# A minibinder against a cupin domain

The target is a cupin domain-containing protein from Alphaproteobacteria, possibly just one domain of the full protein. Its site consists mostly of β-strands, together with neighbouring loops.

Target sequence: MPKLLGWTWEADEKPLLGHPETCPMHHTGYCMSGLLVVRMVESGEETPITKGDFFEIPPGHDAYVAGNERVEMILFEGPGAHP

Starting binder, 76 residues: MEEEIESIEAILEEMLENLEKKKFRLIFVGDSDLSDEEKEKRKKRMKRLVKDFLKEALKSDDGAKWVKIVILDKKN

Predicted starting complex, target first:
Amino acid sequence: MPKLLGWTWEADEKPLLGHPETCPMHHTGYCMSGLLVVRMVESGEETPITKGDFFEIPPGHDAYVAGNERVEMILFEGPGAHP
Amino acid sequence: MEEEIESIEAILEEMLENLEKKKFRLIFVGDSDLSDEEKEKRKKRMKRLVKDFLKEALKSDDGAKWVKIVILDKKN
Repeated sequence: MPKLLGWTWEADEKPLLGHPETCPMHHTGYCMSGLLVVRMVESGEETPITKGDFFEIPPGHDAYVAGNERVEMILFEGPGAHP
Repeated sequence: MEEEIESIEAILEEMLENLEKKKFRLIFVGDSDLSDEEKEKRKKRMKRLVKDFLKEALKSDDGAKWVKIVILDKKN
């Protein structure tokens, strides 16, 4: 998974999706370490996600790593991963 | 191996254990406009969906393909 090191929406996903301003994906997952701040772009609402959190992130967001640790998380991709 | 994370099955088992022992938080990004009652209903539904997902992934020979591990570094 070397390709996933240093991930940001801008560098790693935005170019692959034709440069939309925000992530169009619905994510469900679990945070294993670090602090990720997810921002709903239209409202400006920010939500911290950290170790031990299961999360659901709707489309229309971007995100950044906060704190001093890298973020490690698992995204659910298989059957039944989305509500 | 210090990557440890390559043992996806062990990680999924820990997640299921935490879910069943109620040692977890469920974070719904952007839910500020929902009532407390609607938040609780979504938490219950999400818990069931995640629990069923993890159980099915653990039963599958290819459960590791059901998840994607993402590592995000702070850019300096």

All structures and binding changes described here are computational predictions, not experimental observations.

At the start, the binder's first strand pairs with the backbone of target Phe54 and Glu56, and its second strand with target Val71, Met73 and Leu75. Its two helices cover a largely hydrophobic face that includes target Tyr30, Met32, Phe54, Ile74 and Phe76. Each step mutates the current lead, meaning the best design so far.

## The helices and the strand edges

Step 1 combines I5L and K74R, and predicted binding is about unchanged from the starting design. In the binder's N-terminal loop, Leu5 gives up the packing that isoleucine had on target Met32. In its C-terminal tail, Arg74 loses lysine's hydrogen bond to the backbone of target Gly67 and only grazes target Gly6 and Trp7. Neither original contact seems essential, and the starting design remains the lead.

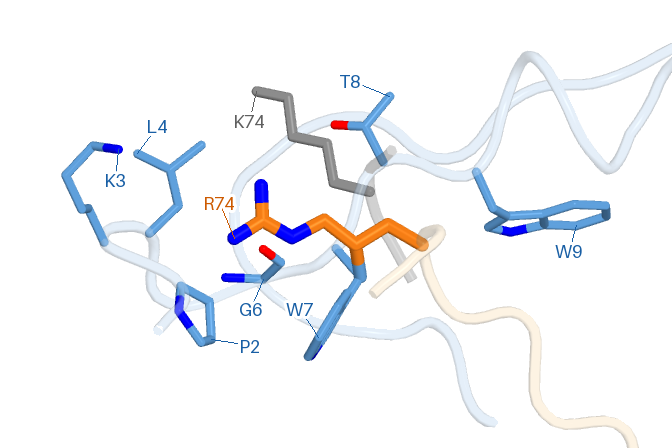
K74R near target Gly6 and Trp7, with the old side chain gray, the new one orange and target residues blue. Each close-up shows one of several predicted models, with close polar atoms joined by dashes; the text goes by what most predictions agree on, which may be fewer bonds.

Step 2 is L54I, which the calculations find roughly neutral for complex formation. Neither isomer makes steady contact with the target from this position in the binder's second helix, and leucine stays.

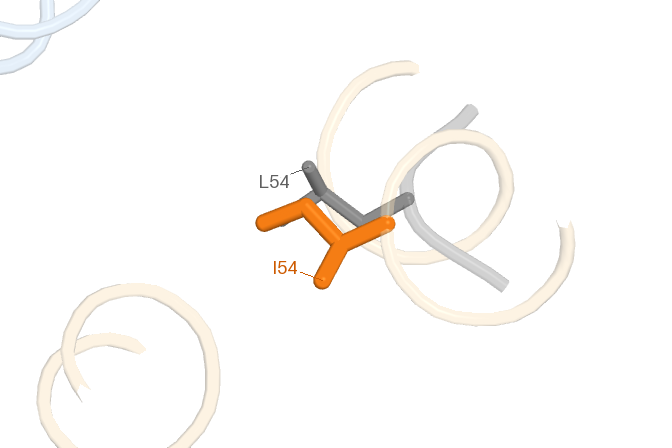
L54I, with no target residue close enough to be drawn.

In step 3, the M15Y, F28Y and L72S form is predicted to perform on a par with the current lead. Binder Tyr15, in the first helix, keeps target Tyr30 and Phe54 but trades Phe76 for Ile74. On the first strand, binder Tyr28 rests against target Glu56 as phenylalanine did. On the second, binder Ser72 loses leucine's packing against target Trp7, Val65 and Val71 but retains the backbone pairing. The whole pose also shifts, blurring the individual effects, and nothing is kept.

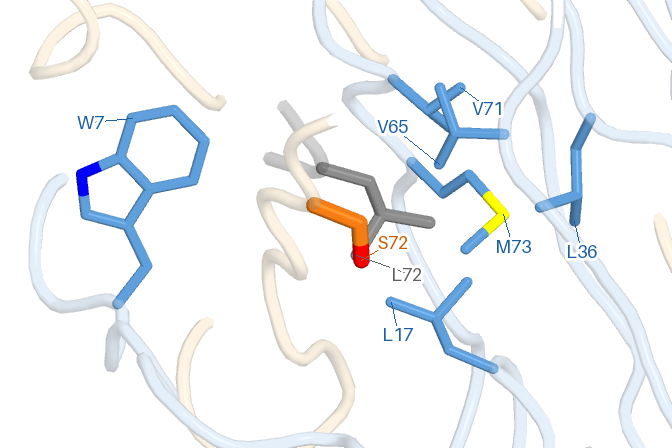
L72S among target Trp7, Val65 and Val71.

Step 4, M46F in the binder's second helix, leaves modelled binding much as it is. The ring keeps methionine's contact with target Thr28 and also reaches target Phe54, but this added aromatic contact brings no clear benefit, so methionine stays.

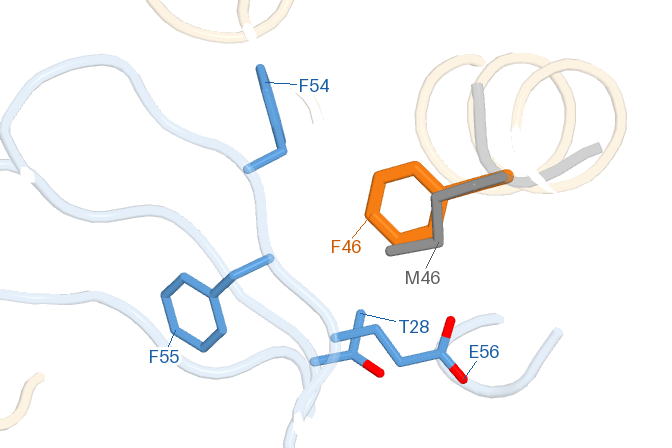
M46F beside target Thr28 and Phe54.

For step 5, with I5L, F28R and L72M, the prediction is essentially unchanged binding. Binder Leu5 again lets go of target Met32, while binder Arg28 adds a salt bridge to target Glu56. Binder Met72 holds its backbone pairing and moves its side chain onto target Leu36 and Met73. Gains and losses may cancel, or all may be small. The set is dropped.

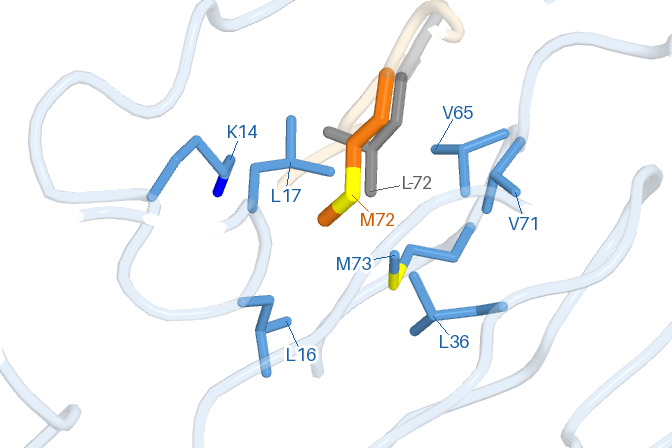
L72M with target Leu36, Val65, Val71 and Met73.

## The tail and the paired strands

Step 6 introduces K75N, calculated to be about neutral for the complex. Binder Lys75 only brushes target Gly6 and asparagine finds no steady partner, so there is apparently little to lose. Lysine stays.

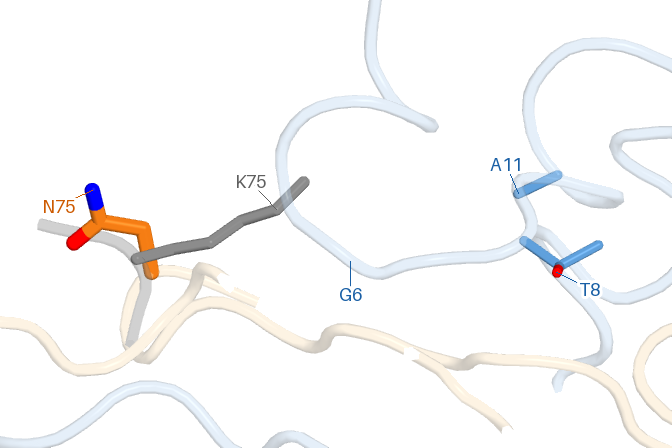
K75N near target Gly6, Thr8 and Ala11.

In step 7, the R25L, L72W and K74F form is predicted to perform worse than the current lead. On the first strand, binder Leu25 keeps the backbone bond to target Phe54 but loses arginine's packing and salt bridge with target Asp53. Binder Trp72 retains only target Val65 among leucine's packing partners. Binder Phe74 exchanges the bond to target Gly67 for contact with Val65, Asn68 and Glu69. The lost charge pair is a plausible cause, but so are two bulky rings close together. All three mutations are discarded.

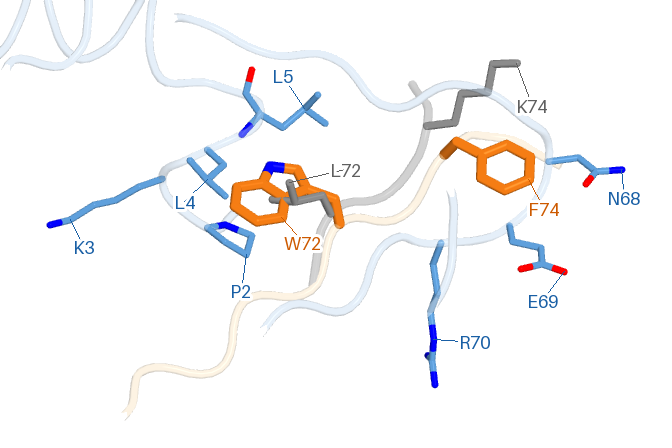
L72W and K74F near target Asn68, Glu69 and Arg70.

## The hydrophobic face and its borders

Step 8, V50I in the binder's second helix, leaves predicted binding about where it was. Isoleucine touches target Phe54 and Phe76 just as valine does, and its extra carbon finds no new partner. It is not adopted.

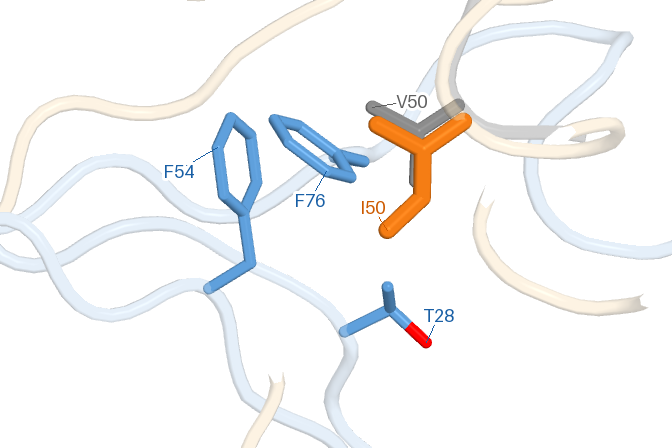
V50I with target Thr28, Phe54 and Phe76.

Step 9 pairs F53L with I71D, and computed binding is about unchanged. In the second helix, the smaller binder Leu53 keeps target Phe76 but no longer reaches Gly78, Pro79 or Ala81. On the second strand, binder Asp71 forms a salt bridge with target Arg70 but also sits near the negative target Glu72, which may offset the attraction. Neither mutation is kept.

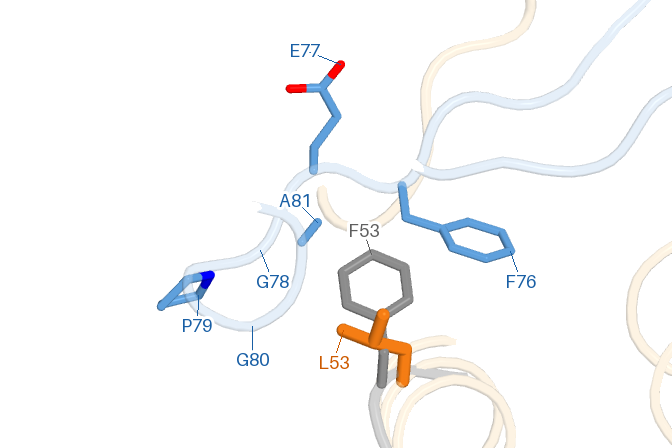
F53L beside target Phe76, Gly78, Pro79 and Ala81.

In step 10, the calculations indicate that I27V with D73E is roughly neutral. Binder Val27, β-branched like isoleucine and so suited to a strand, preserves the packing on target Asp53 and Phe55 and the backbone pairing. In the tail, binder Glu73 settles against target Arg70, which aspartate only skimmed. The current lead stands.

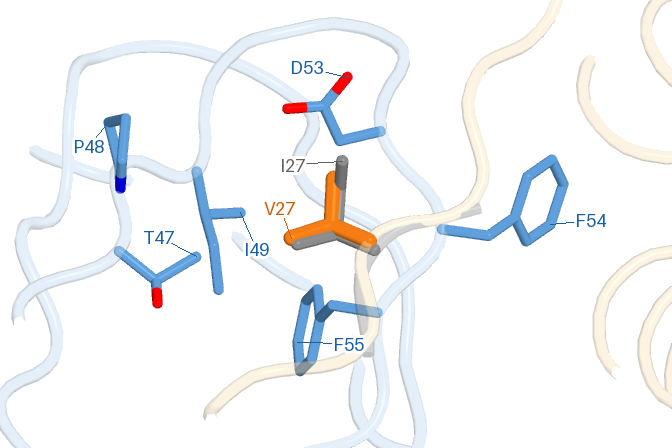
I27V with target Asp53, Phe54 and Phe55.

In step 11, the M15L, F28L and W66E form is predicted to roughly match the current lead. Binder Leu15 preserves contact with target Tyr30, Phe54 and Phe76, and binder Leu28 with target Glu56. In the loop before the second strand, binder Glu66 loses tryptophan's backbone bonds to target Glu77 and Gly78 and its packing on Gly78 and Pro79. The contacts do not explain why this costs so little. The set is not carried forward.

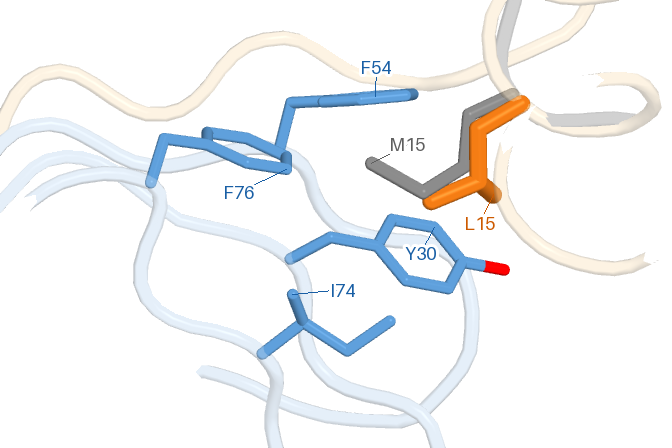
M15L among target Tyr30, Phe54, Ile74 and Phe76.

## The tail beside the target's loops

Step 12, D73E alone, leaves modelled binding essentially as it is. This time binder Glu73 only grazes target Val65 and Arg70, and its neighbour Leu72 trades its usual packing for target Met73. The longer acid seems to have no reliable partner, and aspartate stays.

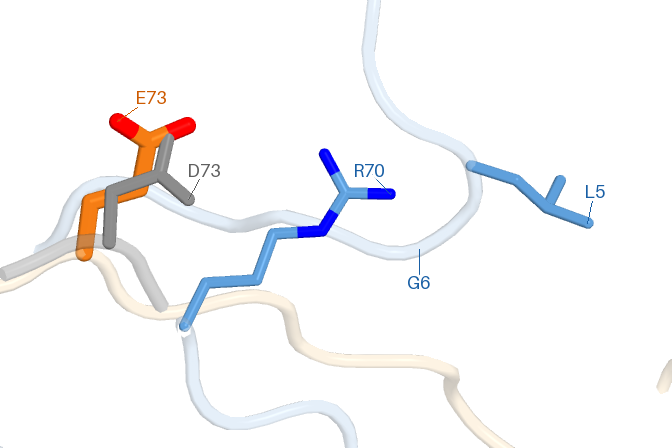
D73E near target Leu5, Gly6 and Arg70.

Step 13 is K74A, and predicted binding improves over the current lead. Binder Ala74 gives up the hydrogen bond to target Gly67 and lies against target Asn68 and Glu69. Further along the tail, binder Lys75 now meets target Leu5, and binder Asn76 pairs with the backbone of target Lys3, although binder Ile71 loses target Glu72. A small side chain probably lets the tail settle along the target's N-terminus, which would fit the lack of gain in sets containing arginine or phenylalanine here. K74A is carried forward.

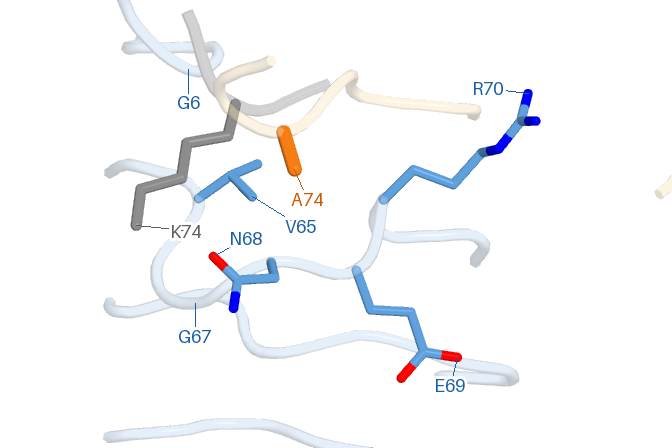
K74A beside target Gly67, Asn68 and Glu69.

## The helical face and the connecting loops

Step 14 brings E3I, E14R and V50H, which together are calculated to favor complex formation. Binder positions 3, in the N-terminal loop, and 14, in the first helix, have no steady target contact before or after. Binder His50 keeps target Phe54 and Phe76 and extends to Thr28 and Gly29, so a polar ring may suit this border between aromatic and polar groups. Nearby, binder Met15 takes over target Ile74 from binder Ile11, and binder Leu54 gains target Phe76. V50H is the likeliest contributor, but it is not tested alone. All three enter the current lead.

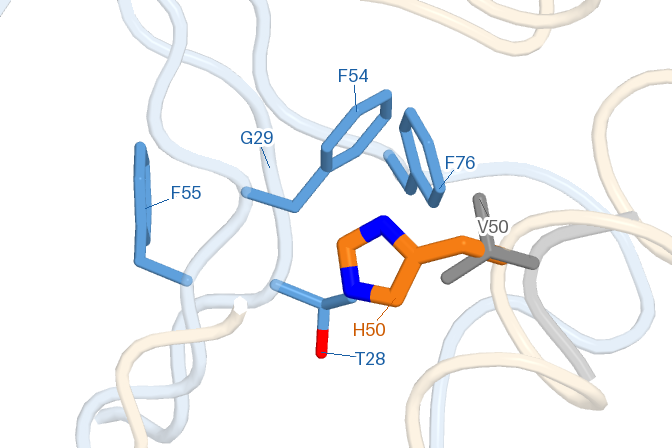
V50H with target Thr28, Gly29, Phe54 and Phe76.

In step 15, the S32R and W66I form is predicted to perform worse than the current lead. In the loop after the first strand, binder Arg32 leans on target Glu45 and replaces serine's hydrogen bond to it with one from the backbone. Binder Ile66 keeps the backbone bond to target Glu77 but loses Gly78 and Pro79. Since glutamate at binder position 66 lost more in a set that was tolerated, those losses are not a sufficient explanation. Both mutations are dropped.

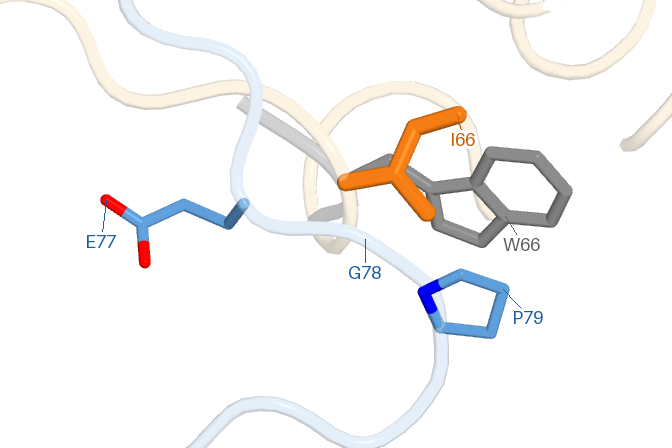
W66I beside target Glu77, Gly78 and Pro79.

Step 16, M15V with L19M in the binder's first helix, greatly weakens predicted binding. Binder Met19 touches target Phe54 as leucine did. Binder Val15 holds target Tyr30 and Phe54 but reaches neither Ile74 nor Phe76, and binder Ile11, His50 and Val67 also lose contacts. The tolerated tyrosine and leucine each reached one of those two residues, so valine may be too short, besides being a poorer helix former. L19M could share the blame, and neither is kept.

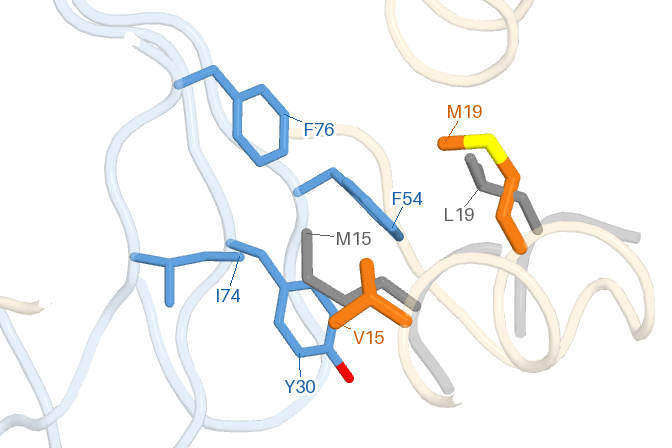
M15V and L19M with target Tyr30, Phe54, Ile74 and Phe76.

Step 17 combines F24K and S32G, and computed binding improves. In the loop before the first strand, binder Lys24 gives up phenylalanine's contact with target Phe54, while binder Asn18 gains one. Binder Gly32 now bonds to target Glu45 through its backbone. Binder Ile11 also regains target Ile74, and binder His50 forms a hydrogen bond to the backbone of target Gly29. Removing the ring may let the helices seat better, or glycine may relax its loop. The effects cannot be separated, and both mutations join the current lead.

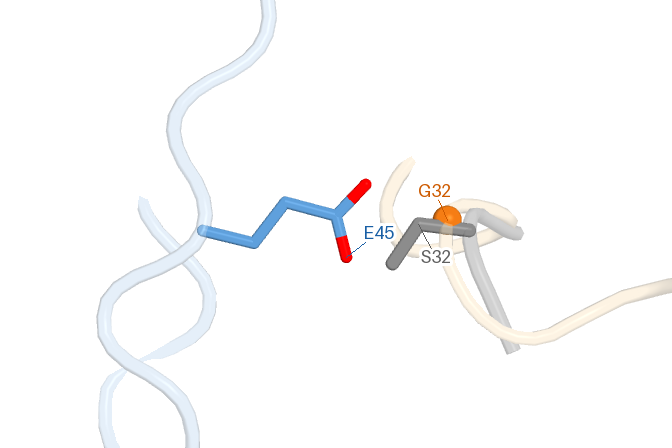
S32G beside target Glu45.

In step 18, the calculations find F28R with H50Y about neutral. Binder Arg28 exchanges packing on target Glu56 and Pro58 for a salt bridge to Glu56. Binder Tyr50 keeps histidine's packing partners, adds target Phe55, and bonds to that residue's backbone instead of Gly29's. Either polar ring seems able to fill this spot, and the current lead is retained.

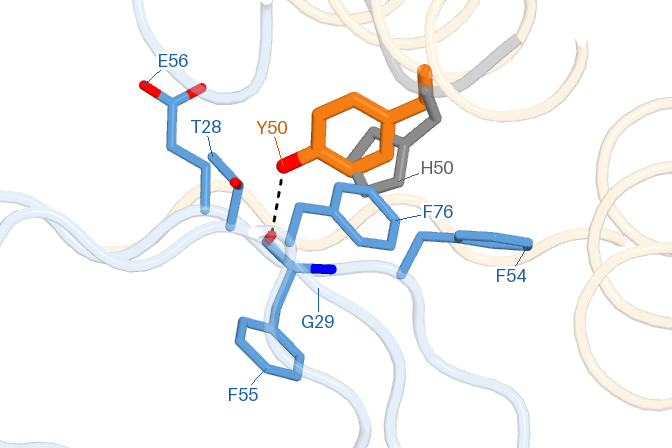
H50Y among target Thr28, Gly29, Phe54, Phe55 and Phe76.

In step 19, the I11T, L72A and A74F form is predicted to perform worse than the current lead. In the first helix, the smaller, polar binder Thr11 scarcely reaches target Met32 and Ile74. Binder Ala72 keeps only its backbone pairing, as the tolerated serine did. Binder Phe74 moves from target Asn68 and Glu69 to Val65, and the tail loses its packing on target Leu5 and a backbone bond to target Trp7. Binder positions 11 and 74 are therefore the likelier causes, though neither is isolated. The set is discarded.

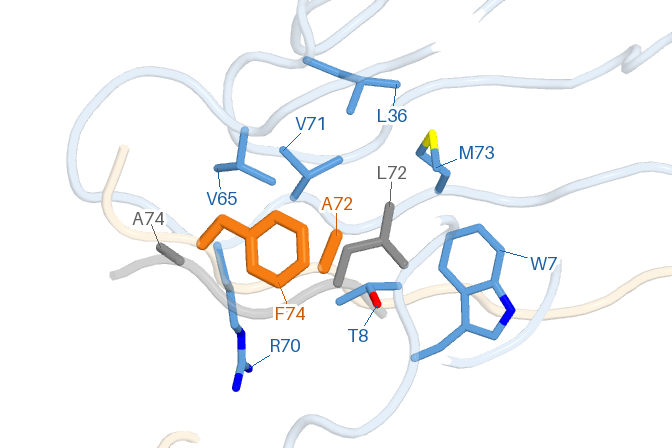
L72A and A74F near target Trp7, Val65 and Val71.

## The whole interface

The best design is the one from step 17. It carries E3I, E14R, F24K, S32G, V50H and K74A, has a confidently modelled interface, and is predicted to bind far better than the start.

Final sequence: MEIEIESIEAILERMLENLEKKKKRLIFVGDGDLSDEEKEKRKKRMKRLHKDFLKEALKSDDGAKWVKIVILDAKN

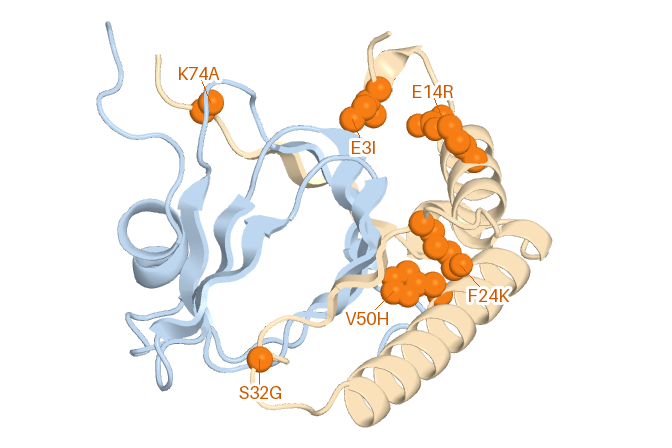
The final complex, with the target pale blue, the binder pale orange and side chains that differ from the start as orange spheres.

The predictions favor a binder that pairs with both target strand edges, through binder Arg25, Ile27 and Val29 on one side and Lys68, Val70 and Leu72 on the other. Between them, the target's hydrophobic face is best covered by nonpolar side chains at binder positions 11, 15 and 19, with position 15 long enough to reach target Ile74 or Phe76. A ring that can hydrogen-bond appears to suit binder position 50. The clearest single preference is for a small residue, alanine, at binder position 74, while binder Lys24 and Gly32 are favored as a pair.

New salt bridges from binder positions 28 and 71 bring no evident predicted gain, and positions 28 and 72 accept varied side chains. The changes to avoid are known only from combinations. In the binder, the main suspects are a short side chain at 15, a polar one at 11, bulky rings at 72 and 74, arginine at 32 together with isoleucine at 66, and loss of the Arg25 salt bridge to target Asp53.